# Mutating a nanobody against the transcription modulator YdgT

YdgT is a small transcription modulator from Enterobacteriaceae. The site addressed here was a largely helical surface that, together with the end of the chain, presented a mixture of hydrophobic and charged side chains.

Target sequence: MTVLDYLLKFRKVSSLDNLEKLYDHLNYSLTNTEELINMYRAADHRRAELVSGGRLYDVGQVPKSVWRFVQ

Starting nanobody (VHH, 126 residues): QVQLQESGGGLVQAGGSLRLSCAASERADIFEVVGWFRQGPGKEREFAAAITIKVPFTYYADSVKGRFTISRDNDKNTVYLQMNSLKPDDTAVYYCAAIRWTLLDRLEDIYHYLYWGQGTQVTVSS

Folding the sequences together gives this model.
């Protein structure tokens, strides 16, 4: 699965709490390095969207100013 | 409270080597990344290297690439920084730090690191 494929899965949830539950499940179940890296990048992107009030950004288009709110 | 503790600093001649260690005071299952930062005399704290916990993804500052190697002993929950070919410009206080999230494309960004050690002095003499 690509970064976008994982991002679309994470976009089915609308809260940070539910995002982290889905992330923890995938982090436990995935063993392939490339899949884990793609999943991590998608989770990072979705965290940025959720801290921006749920605003959607295309992959690679999250503004630098948003990343400071991901903690 | 999770605390990080550095060790292995000291005085070394130029061209020499040191290995720094970073250990948690308690097991910190919440860390996804451990990194090393350094602060030289009169300089701001700068990124040196980082490693992710589950996948051994590593990232290095250009100034240390090829000379420093970051690694992890998963059984001991300890991260190491092997520093080779040391130069006087490497003189700094070295800090280990951790991020709760992977933030793979942001590993050099100091403001994401929430957990910090006290620092260990490395002095490289000419």

Residues were numbered sequentially along each chain, not by an antibody scheme. All structures and binding effects, however plausible, were computed rather than measured.

In the starting model, E32 in the binder's CDR1 loop hydrogen-bonded to target Y23, while K54 and V55 in CDR2 lay along target N27, T33 and L36. CDR3 supplied the rest, setting L104 against target I37, Y40 and R41, pairing D105 with target R41, and reaching the target's tail from W67 to Q71. Each round mutated the best design so far, the incumbent, and was judged against it.

## Round 1: K54R+F57V+L104R

The binder received K54R+F57V+L104R, and the predicted outcome for binding was a decline. Binder K54 had rested against target N27 and L36, F57 had grazed target I37, and L104 had nestled among target I37, Y40 and R41. The variant could not be placed reliably. An arginine beside target R41 may have brought repulsion in place of hydrophobic contact, but that mutation was not isolated. The starting design was retained.

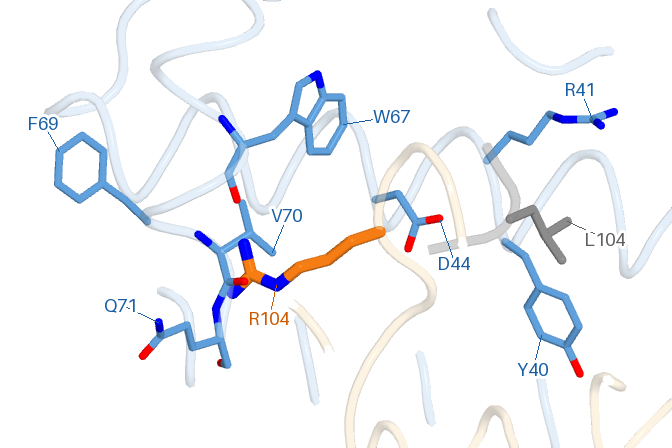
L104R, overlaid on the earlier pose near target Y40, R41, D44 and W67, with the old side chain gray, the new one orange and target residues blue. Only one of the repeated predictions is pictured each time, with dashes for its possible hydrogen bonds; some don't hold up in repeat predictions, and the text doesn't count them.

## Round 2: L104M+Y111S+H112F

The computed effect of L104M+Y111S+H112F on binding was a reduction, and the incumbent stood. Besides altering the leucine, the set removed binder Y111's ring from target R68 and replaced H112, which had touched target W67 and hydrogen-bonded to the backbone of target V70. No dependable complex emerged to show which change mattered.

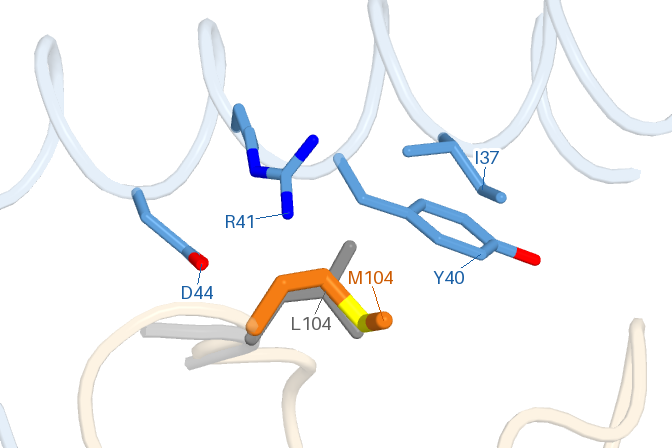
L104M, overlaid on the earlier pose, with target I37, Y40, R41 and D44.

## Round 3: W101V

On this prediction, W101V made binding about the same. The tryptophan had contacted target E20, R47 and Q71, with a hydrogen bond to the Q71 backbone. Valine kept contact with target R47 and reached target Y23, suggesting that the large ring was dispensable. The mutation was not carried forward.

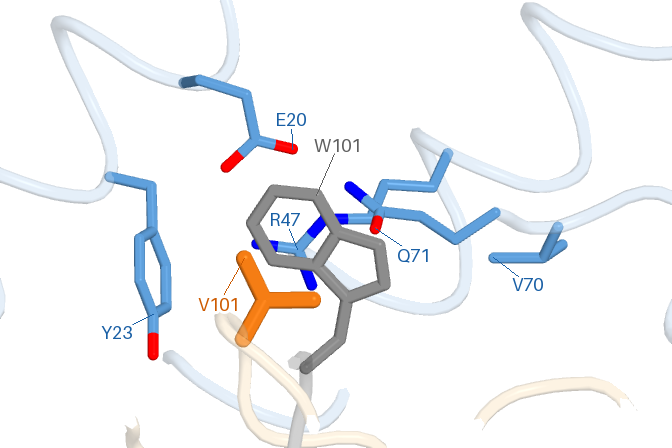
W101V with target E20, Y23, R47 and Q71.

## Round 4: V55T+D105M+H112L

V55T+D105M+H112L, placed in the incumbent, shifted predicted binding unfavorably and was dropped. Threonine introduced a hydroxyl where binder V55 had met target T33 and L36, methionine removed the charge paired with target R41, and leucine lacked the histidine's capacity to bond to the target V70 backbone. With the variant's placement uncertain, these effects could not be separated.

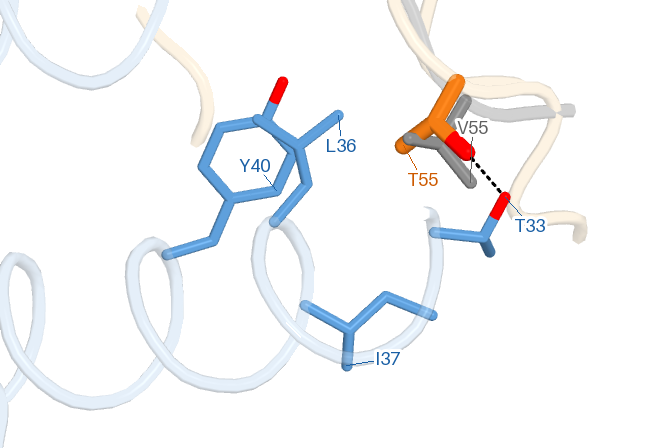
V55T with target T33, L36, I37 and Y40.

## Round 5: K54E+W101D+L103E

The mutations K54E+W101D+L103E were made, and modelled binding declined. Binder L103 had lain against target D44, and W101 against target E20, so acids at these positions may have met like charges. Glutamate also replaced the lysine beside target N27 and L36. No trustworthy arrangement was found, and the incumbent remained.

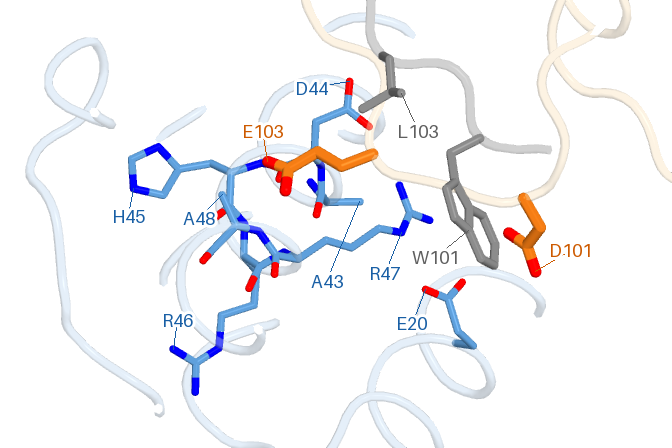
W101D and L103E, overlaid on the earlier pose, with target E20, D44 and R47.

## Round 6: V55T+L103I+D105S

Judged against the incumbent, the predicted effect of V55T+L103I+D105S was reduced binding. The original side chains had contacted target T33 and L36, target D44, and target R41, respectively, but the new contacts were unresolved. As in round 4, a more polar position 55 or an uncharged position 105 could have been responsible. The set was discarded.

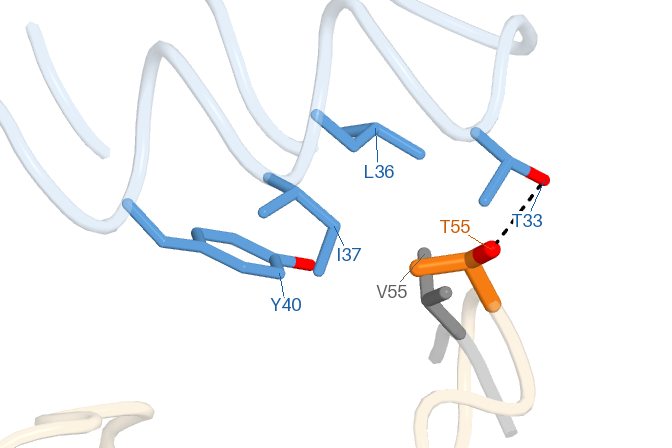
V55T beside target T33, L36, I37 and Y40.

## Round 7: E32Q+W101R+L103I

According to the prediction, E32Q+W101R+L103I made binding far stronger, and the variant became the incumbent. Binder Q32 hydrogen-bonded to target N27 instead of Y23. Binder R101 lay against target Y23 and R47 and kept the bond to the target Q71 backbone, despite the nearby positive charge of R47. Binder I103 only skimmed target D44 and R47.

Neighboring contacts also changed. The backbone of binder T102 gained a hydrogen bond to target Y23, and binder R106 formed a salt bridge with target D44. Meanwhile, binder L104 lost its backbone bond to target D44, and D105 its bridge to target R41. The gain may have reflected a better seating of CDR3 as a whole, and no single mutation could be credited.

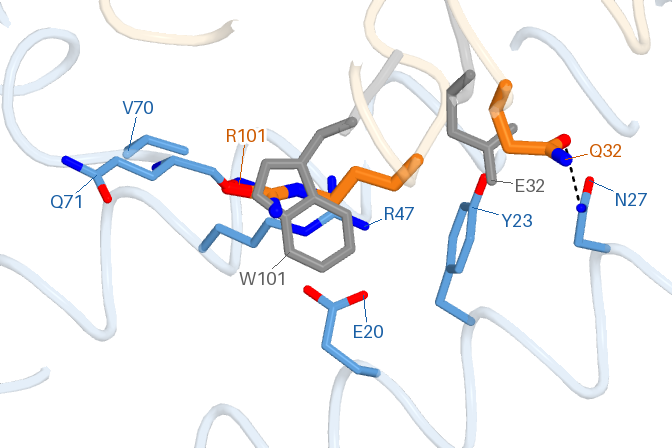
W101R and E32Q with target E20, Y23, N27, R47 and Q71.

## Round 8: L104M

Introduced into the incumbent, L104M shifted computed binding very unfavorably and was rejected. The leucine had fitted against target I37, Y40 and R41, whereas the methionine variant found no convincing position. Because both side chains are hydrophobic, the patch appeared to need leucine's branched shape as well as its nonpolar character.

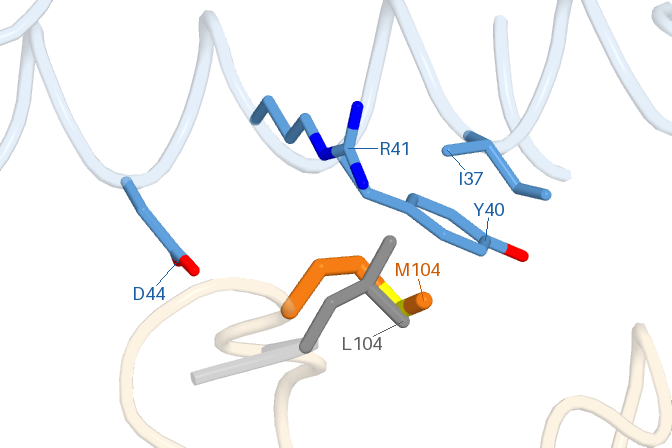
L104M with target I37, Y40, R41 and D44.

## Round 9: H112L

The binder received H112L, and the predicted outcome for binding was an improvement. By this stage the histidine only brushed target V70, and leucine made similarly light contact with target V70 and Q71. Binder R106, however, newly rested on target V70 and hydrogen-bonded to its backbone, so the benefit may have been indirect. H112L was kept, although it had belonged to a losing set on a different background in round 4.

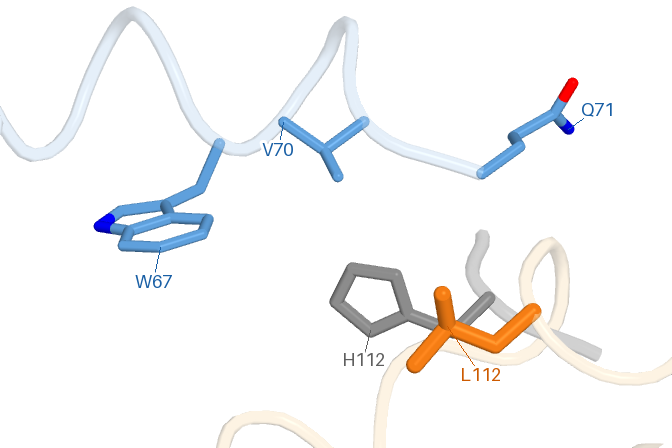
H112L with target W67, V70 and Q71.

## Round 10: V55M+R106Q+Y111K

The modelled effect of V55M+R106Q+Y111K on binding was a large reduction, and the incumbent stood. Glutamine could not reproduce binder R106's salt bridge with target D44, and methionine may have crowded the space V55 had filled against target T33, L36 and Y40. Binder Y111 had bonded to target Q71 through its backbone. Without a reliable complex, the cause stayed open.

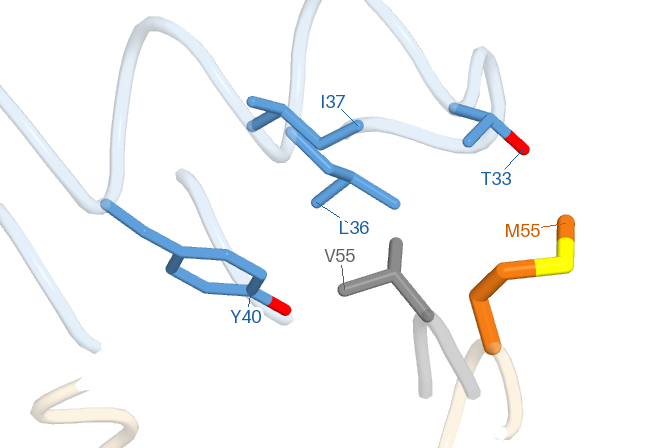
V55M, overlaid on the earlier pose, with target T33, L36, I37 and Y40.

## Round 11: F57P+Y111F+L112I

On this prediction, F57P+Y111F+L112I made binding stronger, and all three mutations were carried forward. Binder F111 kept the backbone bond to target Q71 and now also leaned against it, while I112 remained as peripheral as the leucine. Proline gave up binder F57's contact with target I37, but the adjacent P56 reached target T33, and binder R101 reached target E20. Small adjustments in both loops plausibly contributed, though their shares were unknown.

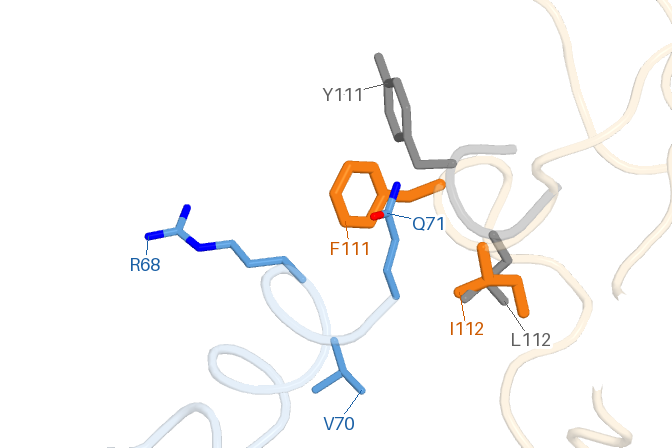
Y111F and L112I with target R68, V70 and Q71.

## Round 12: D105M

D105M, placed in the incumbent, shifted predicted binding sharply for the worse and was not kept. Binder D105 had by then regained its salt bridge with target R41. Methionine instead lay against target D44 and W67, its backbone bonding to D44. Binder L104 lost target I37 and R41, and binder R106 lost its bridge to target D44. New contacts from binder K54, P57 and T102 did not compensate, suggesting that the aspartate helped hold its neighbors in place.

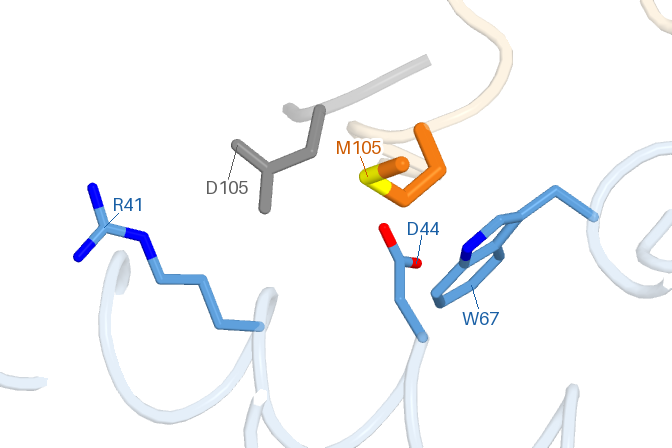
D105M with target R41, D44 and W67.

## Round 13: T102L+D105M+L114A

The mutations T102L+D105M+L114A were made, and computed binding declined steeply. Binder L102 kept the threonine's contacts with target Y23 and Y40 and added a backbone bond to target R47, while A114 lost a faint contact with target Q71. Binder M105 again left target R41, and L104 withdrew from target I37 and Y40. Binder R101 gained a bridge to target D24 but lost its bond to target Q71. D105M alone had been costly enough to account for the result, and the incumbent remained.

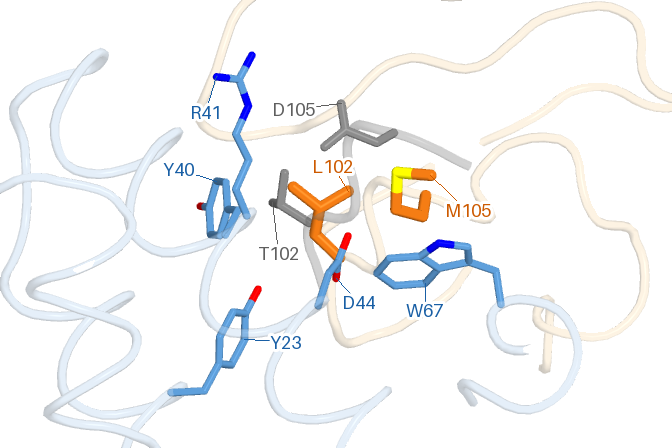
T102L and D105M with target Y23, Y40, R41, D44 and W67.

## Round 14: L104G

Relative to the incumbent, the predicted effect of L104G was a large reduction in binding. Glycine removed the side chain that had covered target I37, Y40 and R41, and probably loosened the loop. No credible binding geometry remained, and leucine was retained.

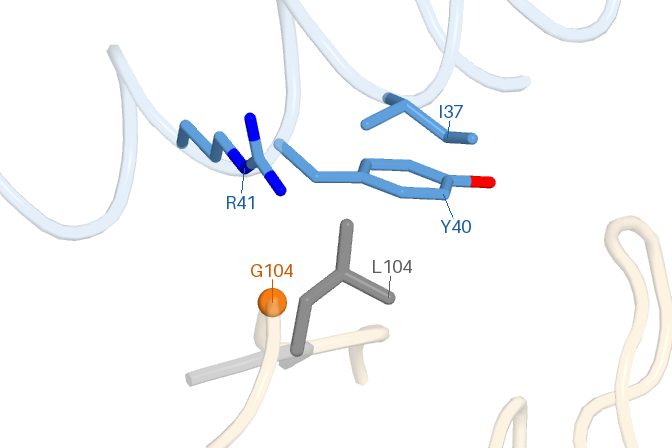
L104G with target I37, Y40 and R41.

## Round 15: T52L+P57T+T102L

As modelled, T52L+P57T+T102L made binding far weaker and was discarded. Binder T52 and P57 had no persistent target contact, whereas T102 had touched target Y40 and bonded through its backbone to target Y23. The variant's placement was unresolved. Position 102 was the most direct suspect, although a change in CDR2 shape was also possible.

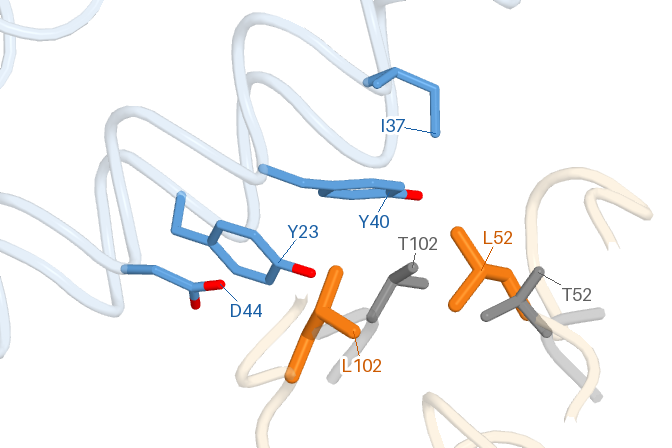
T102L and T52L with target Y23, I37, Y40 and D44.

## Round 16: D29S+T102L+D105M

In the incumbent, D29S+T102L+D105M shifted expected binding very unfavorably, and the set was dropped. Binder position 29 made no lasting contact before or after. Binder L102 stayed on target Y40, but its backbone bond moved from target Y23 to R47. Binder M105 again exchanged target R41 for D44 and W67, and L104 lost target I37 and R41. Gains elsewhere, including a bridge from binder R101 to target D24, apparently could not replace that central fit.

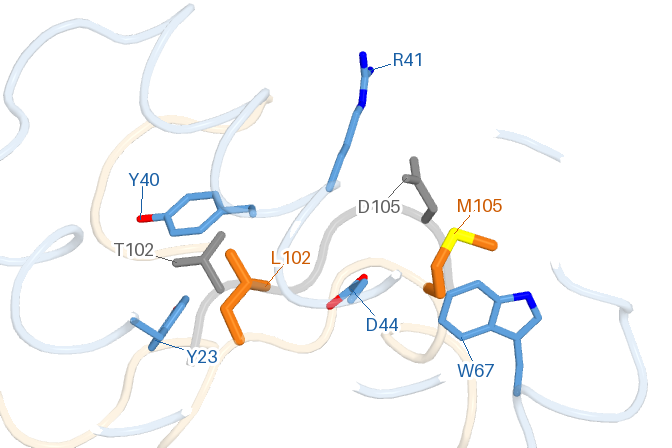
T102L and D105M beside target Y23, Y40, R41, D44 and W67.

## Round 17: T102L

The binder received T102L alone, and the predicted outcome for binding was a steep decline. Threonine had sat against target Y40 with its backbone bonded to target Y23, while the leucine variant could not be positioned with confidence. A larger, wholly nonpolar side chain seemed ill suited here, so it may also have contributed in rounds 13, 15 and 16. Threonine was retained.

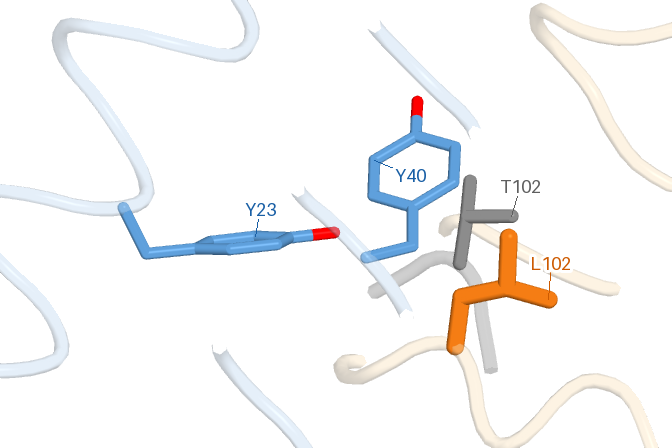
T102L with target Y23 and Y40.

## The final design: E32Q+F57P+W101R+L103I+Y111F+H112I

The best design was the round 11 variant, which accumulated the changes of rounds 7, 9 and 11. It was predicted to bind far better than the start, and its interface was modelled with confidence.

Final sequence: QVQLQESGGGLVQAGGSLRLSCAASERADIFQVVGWFRQGPGKEREFAAAITIKVPPTYYADSVKGRFTISRDNDKNTVYLQMNSLKPDDTAVYYCAAIRRTILDRLEDIFIYLYWGQGTQVTVSS

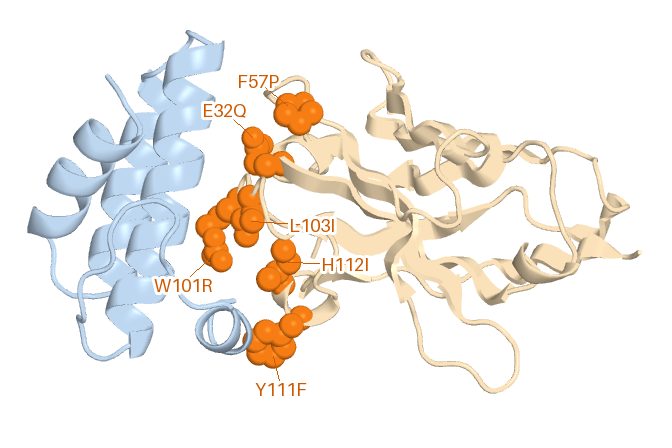
The whole final complex, with the target pale blue, the binder pale orange and side chains that differ from the start as orange spheres.

## What YdgT wanted from a binder

The predictions favored a CDR3 core matched to the target in shape and charge. This meant a compact threonine at binder position 102 against target Y23 and Y40, a branched leucine at 104 on target I37, Y40 and R41, and an aspartate at 105 opposite target R41. Single mutations supported each of these. Binder R106 bridged to target D44 and contacted target W67 and V70, though it was only mutated in combination.

Around that core, the favored design set binder V55 on target T33, L36, I37 and Y40, flanked by binder K54 and P56. Binder R101 formed a salt bridge with target E20, although valine had been tolerated there in the starting design. Near the target's tail, the models favored binder F111 against target Q71 and an aliphatic residue at binder position 112.

The predictions disfavored methionine or glycine at binder position 104, leucine at 102, and every variant lacking the acid at 105. Sets that placed like charges near target R41 or D44 also fared poorly. New contacts elsewhere did not rescue predicted binding when binder D105 left target R41 and binder L104 slipped from its hydrophobic patch.